The target was the Transcription regulator PadR N-terminal domain-containing protein from Gemmatimonadota.

Target sequence: MPRSLGVTSLRILGAIRDGVAYGLDIVAHTGMPSGTVYPTLGRLKRSGLVRAHWEDQRVAEREGRPRRRYYELTPDGSAALSEGVARFRSLAADLAPETGSR

Starting minibinder sequence: QYSEKDVERMINYWVDEAKEDEKEGKPEDADSAMKQALNIAKGTKFEKEVKEEAEKYKKAAEQ

Here is the predicted structure of the unmutated complex.
Amino acid sequence: MPRSLGVTSLRILGAIRDGVAYGLDIVAHTGMPSGTVYPTLGRLKRSGLVRAHWEDQRVAEREGRPRRRYYELTPDGSAALSEGVARFRSLAADLAPETGSR
Amino acid sequence: QYSEKDVERMINYWVDEAKEDEKEGKPEDADSAMKQALNIAKGTKFEKEVKEEAEKYKKAAEQ
Repeated sequence: MPRSLGVTSLRILGAIRDGVAYGLDIVAHTGMPSGTVYPTLGRLKRSGLVRAHWEDQRVAEREGRPRRRYYELTPDGSAALSEGVARFRSLAADLAPETGSR
Repeated sequence: QYSEKDVERMINYWVDEAKEDEKEGKPEDADSAMKQALNIAKGTKFEKEVKEEAEKYKKAAEQ
């Protein structure tokens, strides 16, 4: 059986797609614990679904804050997100109550 | 909320990133990752261990 992404991974991929691109921002926007978000980011990166890069140090110095590690979807990550969303939409349709007729 | 388990997992993430950056010949990036780990470890039971590791990466980046 091919392995599929769980809801935690899909929420993180979706945040990255939407421009929520560094770890603490992902934590804040998803509401998931940092101890869940960070290991999941590591796994997604090792699986080739996200790519990471360091912010230019000059930007961090100008803004008076530590360098940020930014994430973006790879092509495989975008495909995995689309496939996972389709799977959950299908499940939601199967489980959703129909109209009150019946 | 910062549970001890959450703190440990965040530290491990950054330590693993530093090791990867080191293997890729990116000592300045590895130092940056270890600085993140140290910032998280500050004030916790992990601080001394992470600080010792962070010094190794700092010195490597200064070469």

Every structure and every effect on binding described here was predicted by computation rather than measured.

The first candidate carried A33L in the binder's second helix, where alanine had rested against target W54. The modelled interaction became much weaker. Leucine reached both W54 and R69 of the target, but binder W14 lost contact with W54, and binder S32 lost its hydrogen bond to target R67. The larger side chain probably crowded its neighbours.

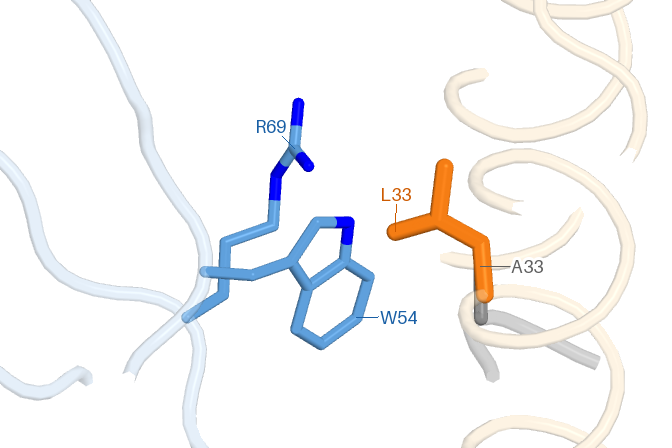
Binder substitution A33L beside target W54 and R69, with the old side chain in gray, the new one in orange and target residues in blue. The close-ups each come from a single predicted structure, whose polar contacts are dashed; the text counts only contacts that most of the models share.

D6L and Y13L were tried together in the first helix of the starting design. D6 had hydrogen-bonded to the backbone of target G35, while Y13 had lain against target Y38 and G42 and hydrogen-bonded to Y71. Predicted affinity decreased sharply, and no reliable pose emerged. Leucine side chains can form neither hydrogen bond, although the two losses could not be weighed separately.

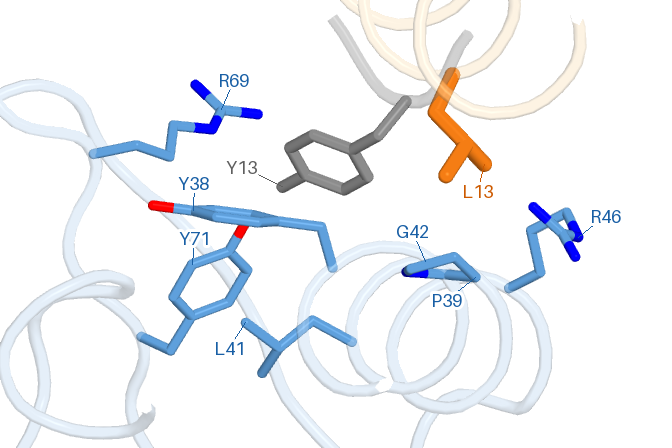
Binder Y13L among target residues including Y38, G42 and Y71.

W14L replaced a first-helix tryptophan that had nestled against target Y38, W54 and R69. It was predicted to destabilize the complex greatly, leaving the binder's placement uncertain. Leucine was probably too small to span the surface covered by the indole ring.

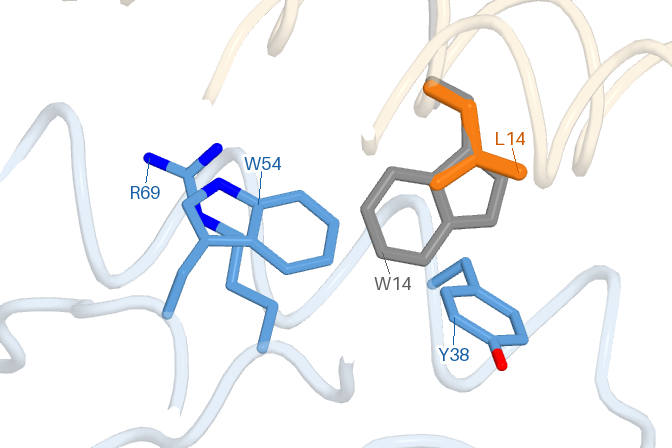
Binder W14L with target Y38, W54 and R69.

The next candidate combined R9Q in the first helix with A33W. R9 had touched target G35 and P39, and A33 target W54. The modelled interaction was far weaker, with no dependable arrangement of the chains. Crowding at position 33 was again plausible, but the loss of arginine may also have mattered.

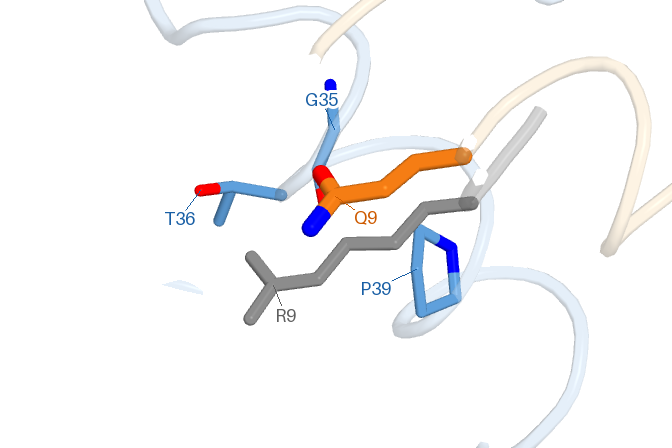
Binder R9Q near target G35, T36 and P39.

R9D and D21P in the first helix were joined by S32T in the second. R9 had lain over target G35 and P39, D21 had only grazed target W54 and R69, and S32 had touched W54 while hydrogen-bonding to target R67. Predicted affinity fell steeply, and the binder could not be placed with confidence. Proline may have disrupted the helix, though the charge reversal and the branched threonine were also possible causes.

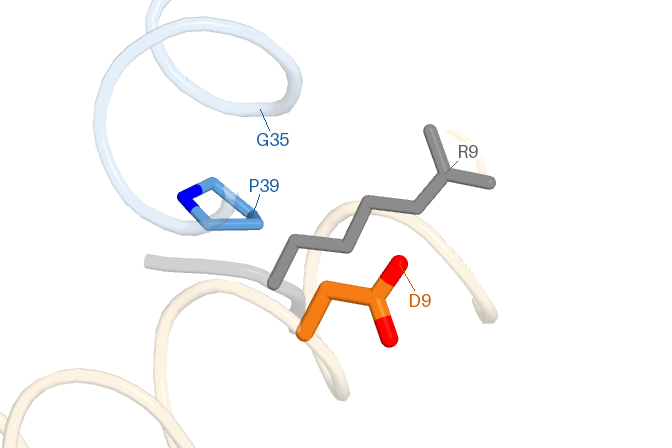
Binder R9D beside target G35 and P39.

N39Y altered a second-helix residue that had made no consistent contact with the target. The substitution was predicted to stabilize the complex, and this candidate became the best design so far. The tyrosine lay against target P66, and binder Q36 gained contact with target W54. Aromatic rings pair well with proline, so the gain probably came from extending the interface onto this target loop.

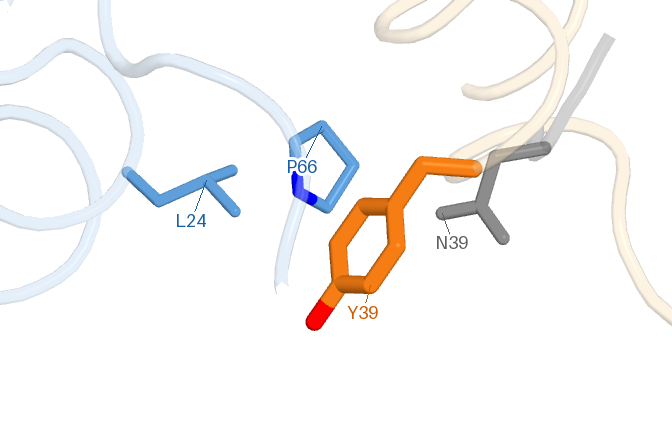
Binder N39Y with target L24 and P66.

With Y39 retained, M10L and E17D in the first helix were combined with S32Y. M10 had contacted target S34 and Y38, E17 had formed salt bridges with target K45 and R69, and S32 had engaged target W54 and R67. A large decrease in predicted affinity followed, without a trustworthy pose. Aspartate may have been too short for the salt bridges, or tyrosine too bulky, but no substitution was isolated.

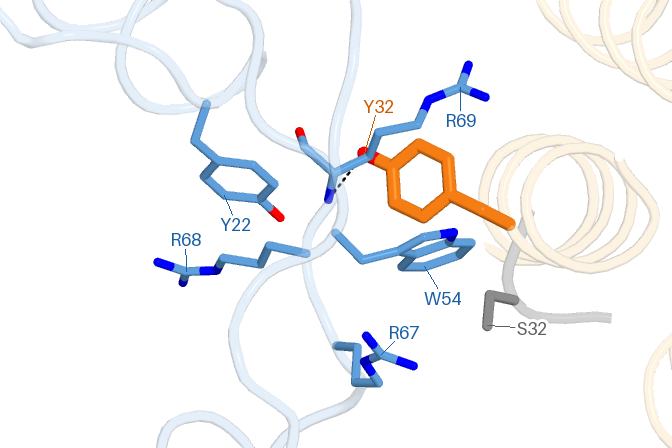
Binder S32Y among target residues including W54, R67 and R69.

Another candidate paired M10R with S32D, replacing the methionine against target S34 and Y38 and the serine against target W54 and R67. The modelled interaction weakened greatly, and the binding geometry was unresolved. A long, charged arginine might have fitted poorly beside Y38, but there were no contacts from which to judge either change.

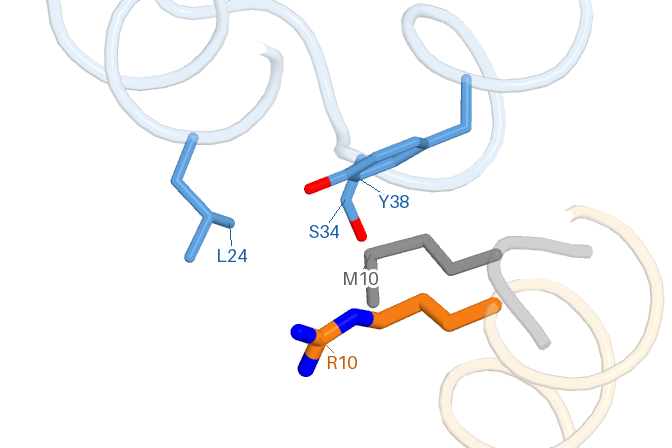
Binder M10R near target L24, S34 and Y38.

D6L and M10H were then introduced with D29V in the second helix. D6 had bonded to the backbone of target G35, M10 had touched target S34 and Y38, and D29 had only brushed target W54 and R67. The combination was predicted to destabilize the complex severely. L6 met target P33 and G35, H10 added a hydrogen bond to S34, and V29 rested on W54. However, binder Y2 left target S34, and binder S32 lost its bond to target R67. These losses may have outweighed the gains, though they did not clearly explain so large an effect.

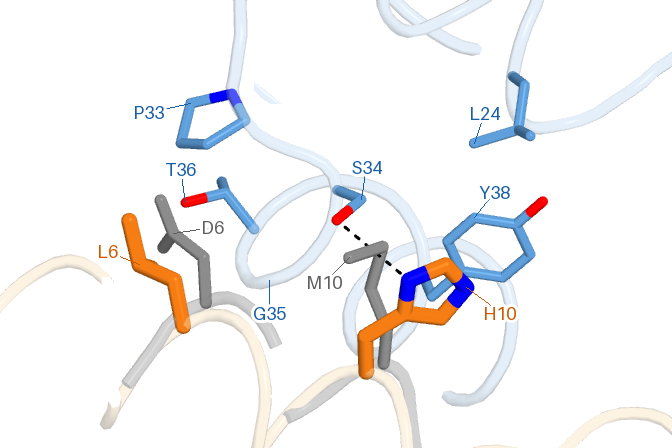
Binder M10H and D6L with target residues including P33, S34, G35 and Y38.

Y2L and E17N changed a tyrosine in the binder's N-terminal loop, which had touched target S34, and the glutamate bridging target K45 and R69. Predicted affinity dropped far below that of the best design so far. L2 scarcely reached S34, and N17 hydrogen-bonded to R69 but replaced neither salt bridge. Binder D6 also lost its bond to target G35. Removing the charge at position 17 was probably costly, even though binder D21 now paired with R69.

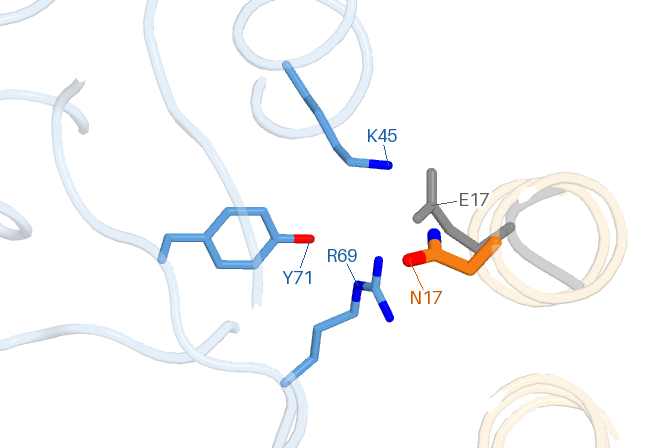
Binder E17N beside target K45, R69 and Y71.

D6V, E17F and S32P came next, at positions that had made polar contacts with target G35, with K45 and R69, and with R67, respectively. The modelled interaction got weaker. The binder shifted, with V6 making no lasting contact, F17 lying against target Y38 and P32 against target W54. New contacts, including binder Y13 with target G35 and P39, may have partly offset the missing polar bonds.

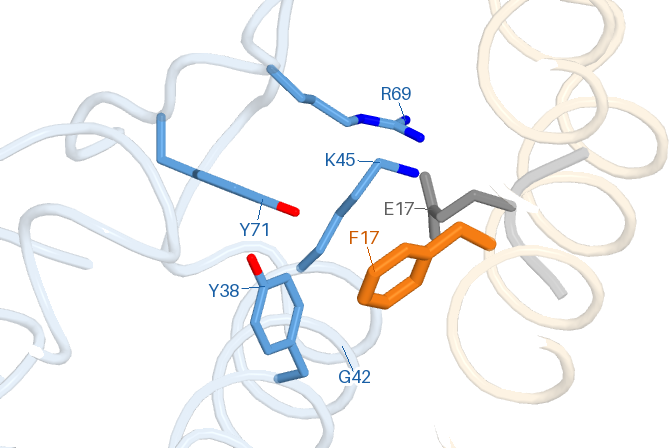
Binder E17F among target residues including Y38, K45 and R69.

E17W was combined with E28Y and D29M in the second helix. E17 had paired with target K45 and R69, whereas E28 had no regular partner and D29 had only skimmed target W54 and R67. Predicted affinity decreased greatly, and no pose was convincing. Since only E17 had made substantial contacts, its replacement was the likeliest cause.

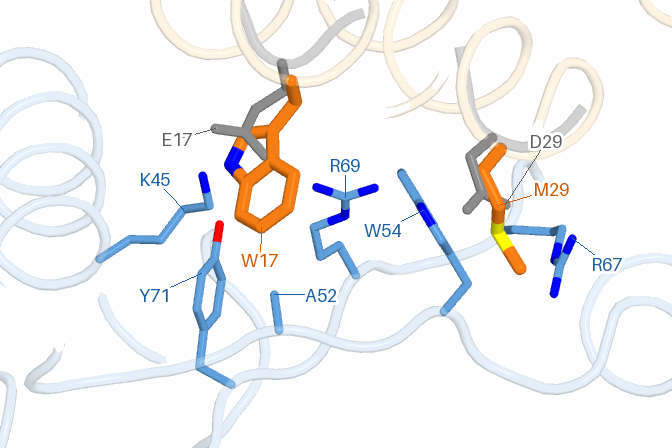
Binder E17W and D29M with target residues including K45, W54, R67 and R69.

E17Y alone exchanged the same partner of target K45 and R69 for a neutral aromatic residue. It was predicted to destabilize the complex markedly, and the binder found no well-defined position. This suggested that a ring could not stand in for a carboxylate between the two basic side chains.

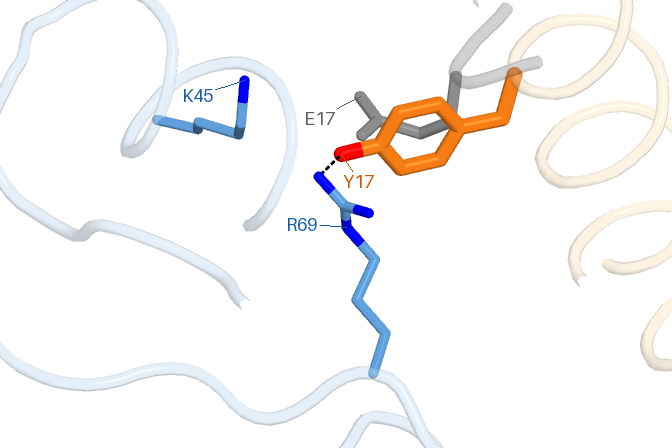
Binder E17Y beside target K45 and R69.

Y2F and Q36N each trimmed a side chain. Y2 had touched target S34, while Q36, in the second helix, had contacted target W54 and hydrogen-bonded to the backbone of target R67. The modelled interaction grew stronger, and both substitutions were carried forward. F2 reached target L24 as well as S34, and N36 kept the backbone bond while exchanging W54 for target P66. Either added hydrophobic contact or a closer fit to the target loop could have accounted for the gain.

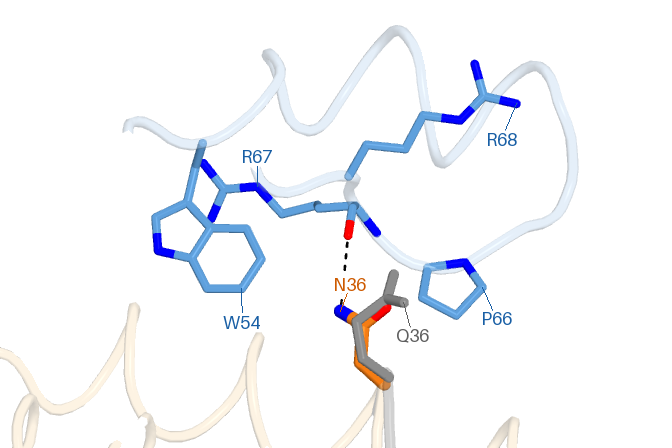
Binder Q36N with target W54, P66, R67 and R68.

On that background, R9K, M10H and S32D were made together. R9 had touched target G35, M10 target S34 and Y38, and S32 target W54 and R67. Predicted affinity increased, making this the best design so far. K9 stayed on G35, H10 kept methionine's contacts and hydrogen-bonded to S34, and D32 formed a salt bridge with R67. Binder F2 moved from target L24 and S34 to V27, while binder D6 gained target P33 but lost its bond to G35. The new polar pairings probably helped. Yet M10H and S32D had each appeared in much poorer candidates, so any benefit apparently depended on, or could be masked by, accompanying substitutions.

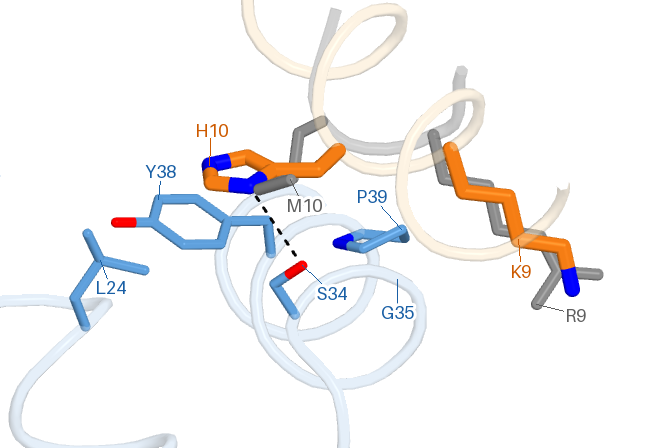
Binder M10H and R9K near target residues including S34, G35 and Y38.

F2Y and N36Q restored two original residues, alongside K35E in the second helix. F2 had rested on target V27 and P33, K35 had touched target P66, and N36 had bonded to the backbone of target R67. The set was predicted to destabilize the complex and was not retained. Q36 kept that bond and regained target W54, but Y2 and E35 made no persistent contacts, and binder D29 lost a hydrogen bond to W54. Reduced packing at positions 2 and 35 was a plausible explanation.

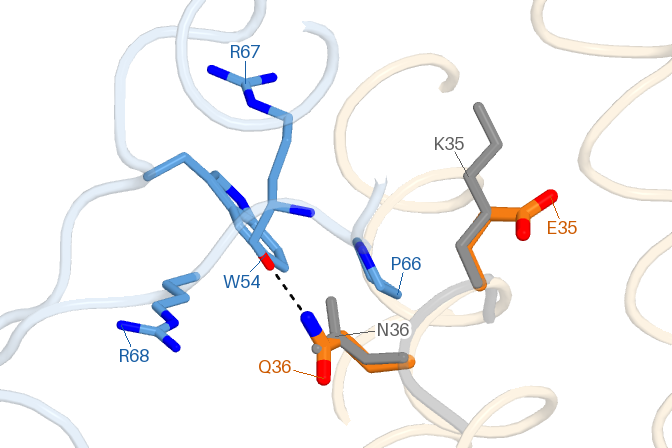
Binder N36Q and K35E with target W54, P66, R67 and R68.

Y13M was paired with A33F. Y13 had lain against target Y38 and G42 and hydrogen-bonded to R69 and Y71, while A33 had made only marginal contact with target W54. The modelled interaction became far weaker. In a shifted pose, M13 met target S34 and Y38 and F33 met W54 and R69, while binder F2 and D6 lost their former partners. Losing the tyrosine's hydrogen bonds and adding bulk at position 33 may both have displaced the binder.

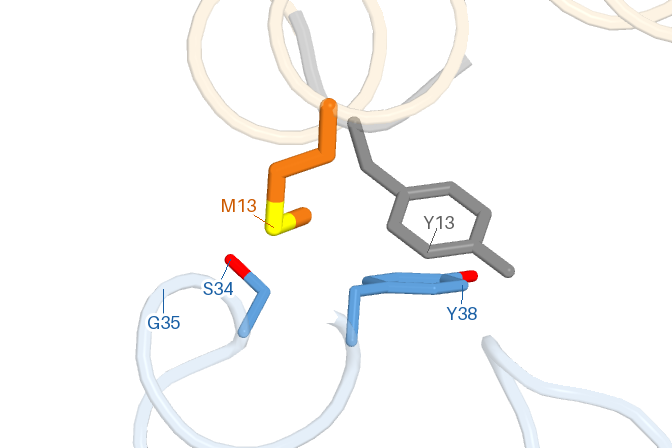
Binder Y13M near target S34, G35 and Y38, with the old binder laid onto the new pose.

The best design overall carried Y2F, R9K, M10H, S32D, Q36N and N39Y. Its predicted affinity was far higher than that of the starting design, and its interface was modelled with confidence.

Final sequence: QFSEKDVEKHINYWVDEAKEDEKEGKPEDADDAMKNALYIAKGTKFEKEVKEEAEKYKKAAEQ

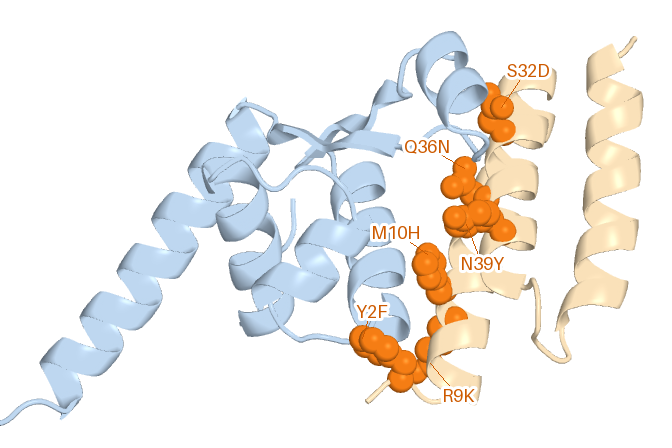
The whole final complex, with the target in pale blue, the binder in pale orange and side chains that differ from the start as orange spheres.

Against this target, the predictions favored a first helix with two large aromatic residues and an acid: W14 against target Y38, W54 and R69, Y13 against Y38 with hydrogen bonds to R69 and Y71, and E17 between target K45 and R69. Single substitutions supported the importance of W14 and E17, whereas Y13 was changed only in combination. Nearer the binder's N-terminus, the preferred arrangement placed hydrophobic F2 on target V27 and P33, D6 and K9 over target G35, and a hydrogen-bonding H10 beside target S34.

On the second helix, the predictions favored aromatic Y39 against target P66, the only gain traced to a single substitution. They also favored short polar side chains around the target's R67, with binder D32 pairing with its charge and N36 bonding to its backbone, supported by binder D29 on target W54 and binder K35 on P66. The changes they argued against were enlarging A33, shrinking W14, replacing Y13 and removing the charge of E17, even where a bulkier or more hydrophobic residue made new contacts of its own.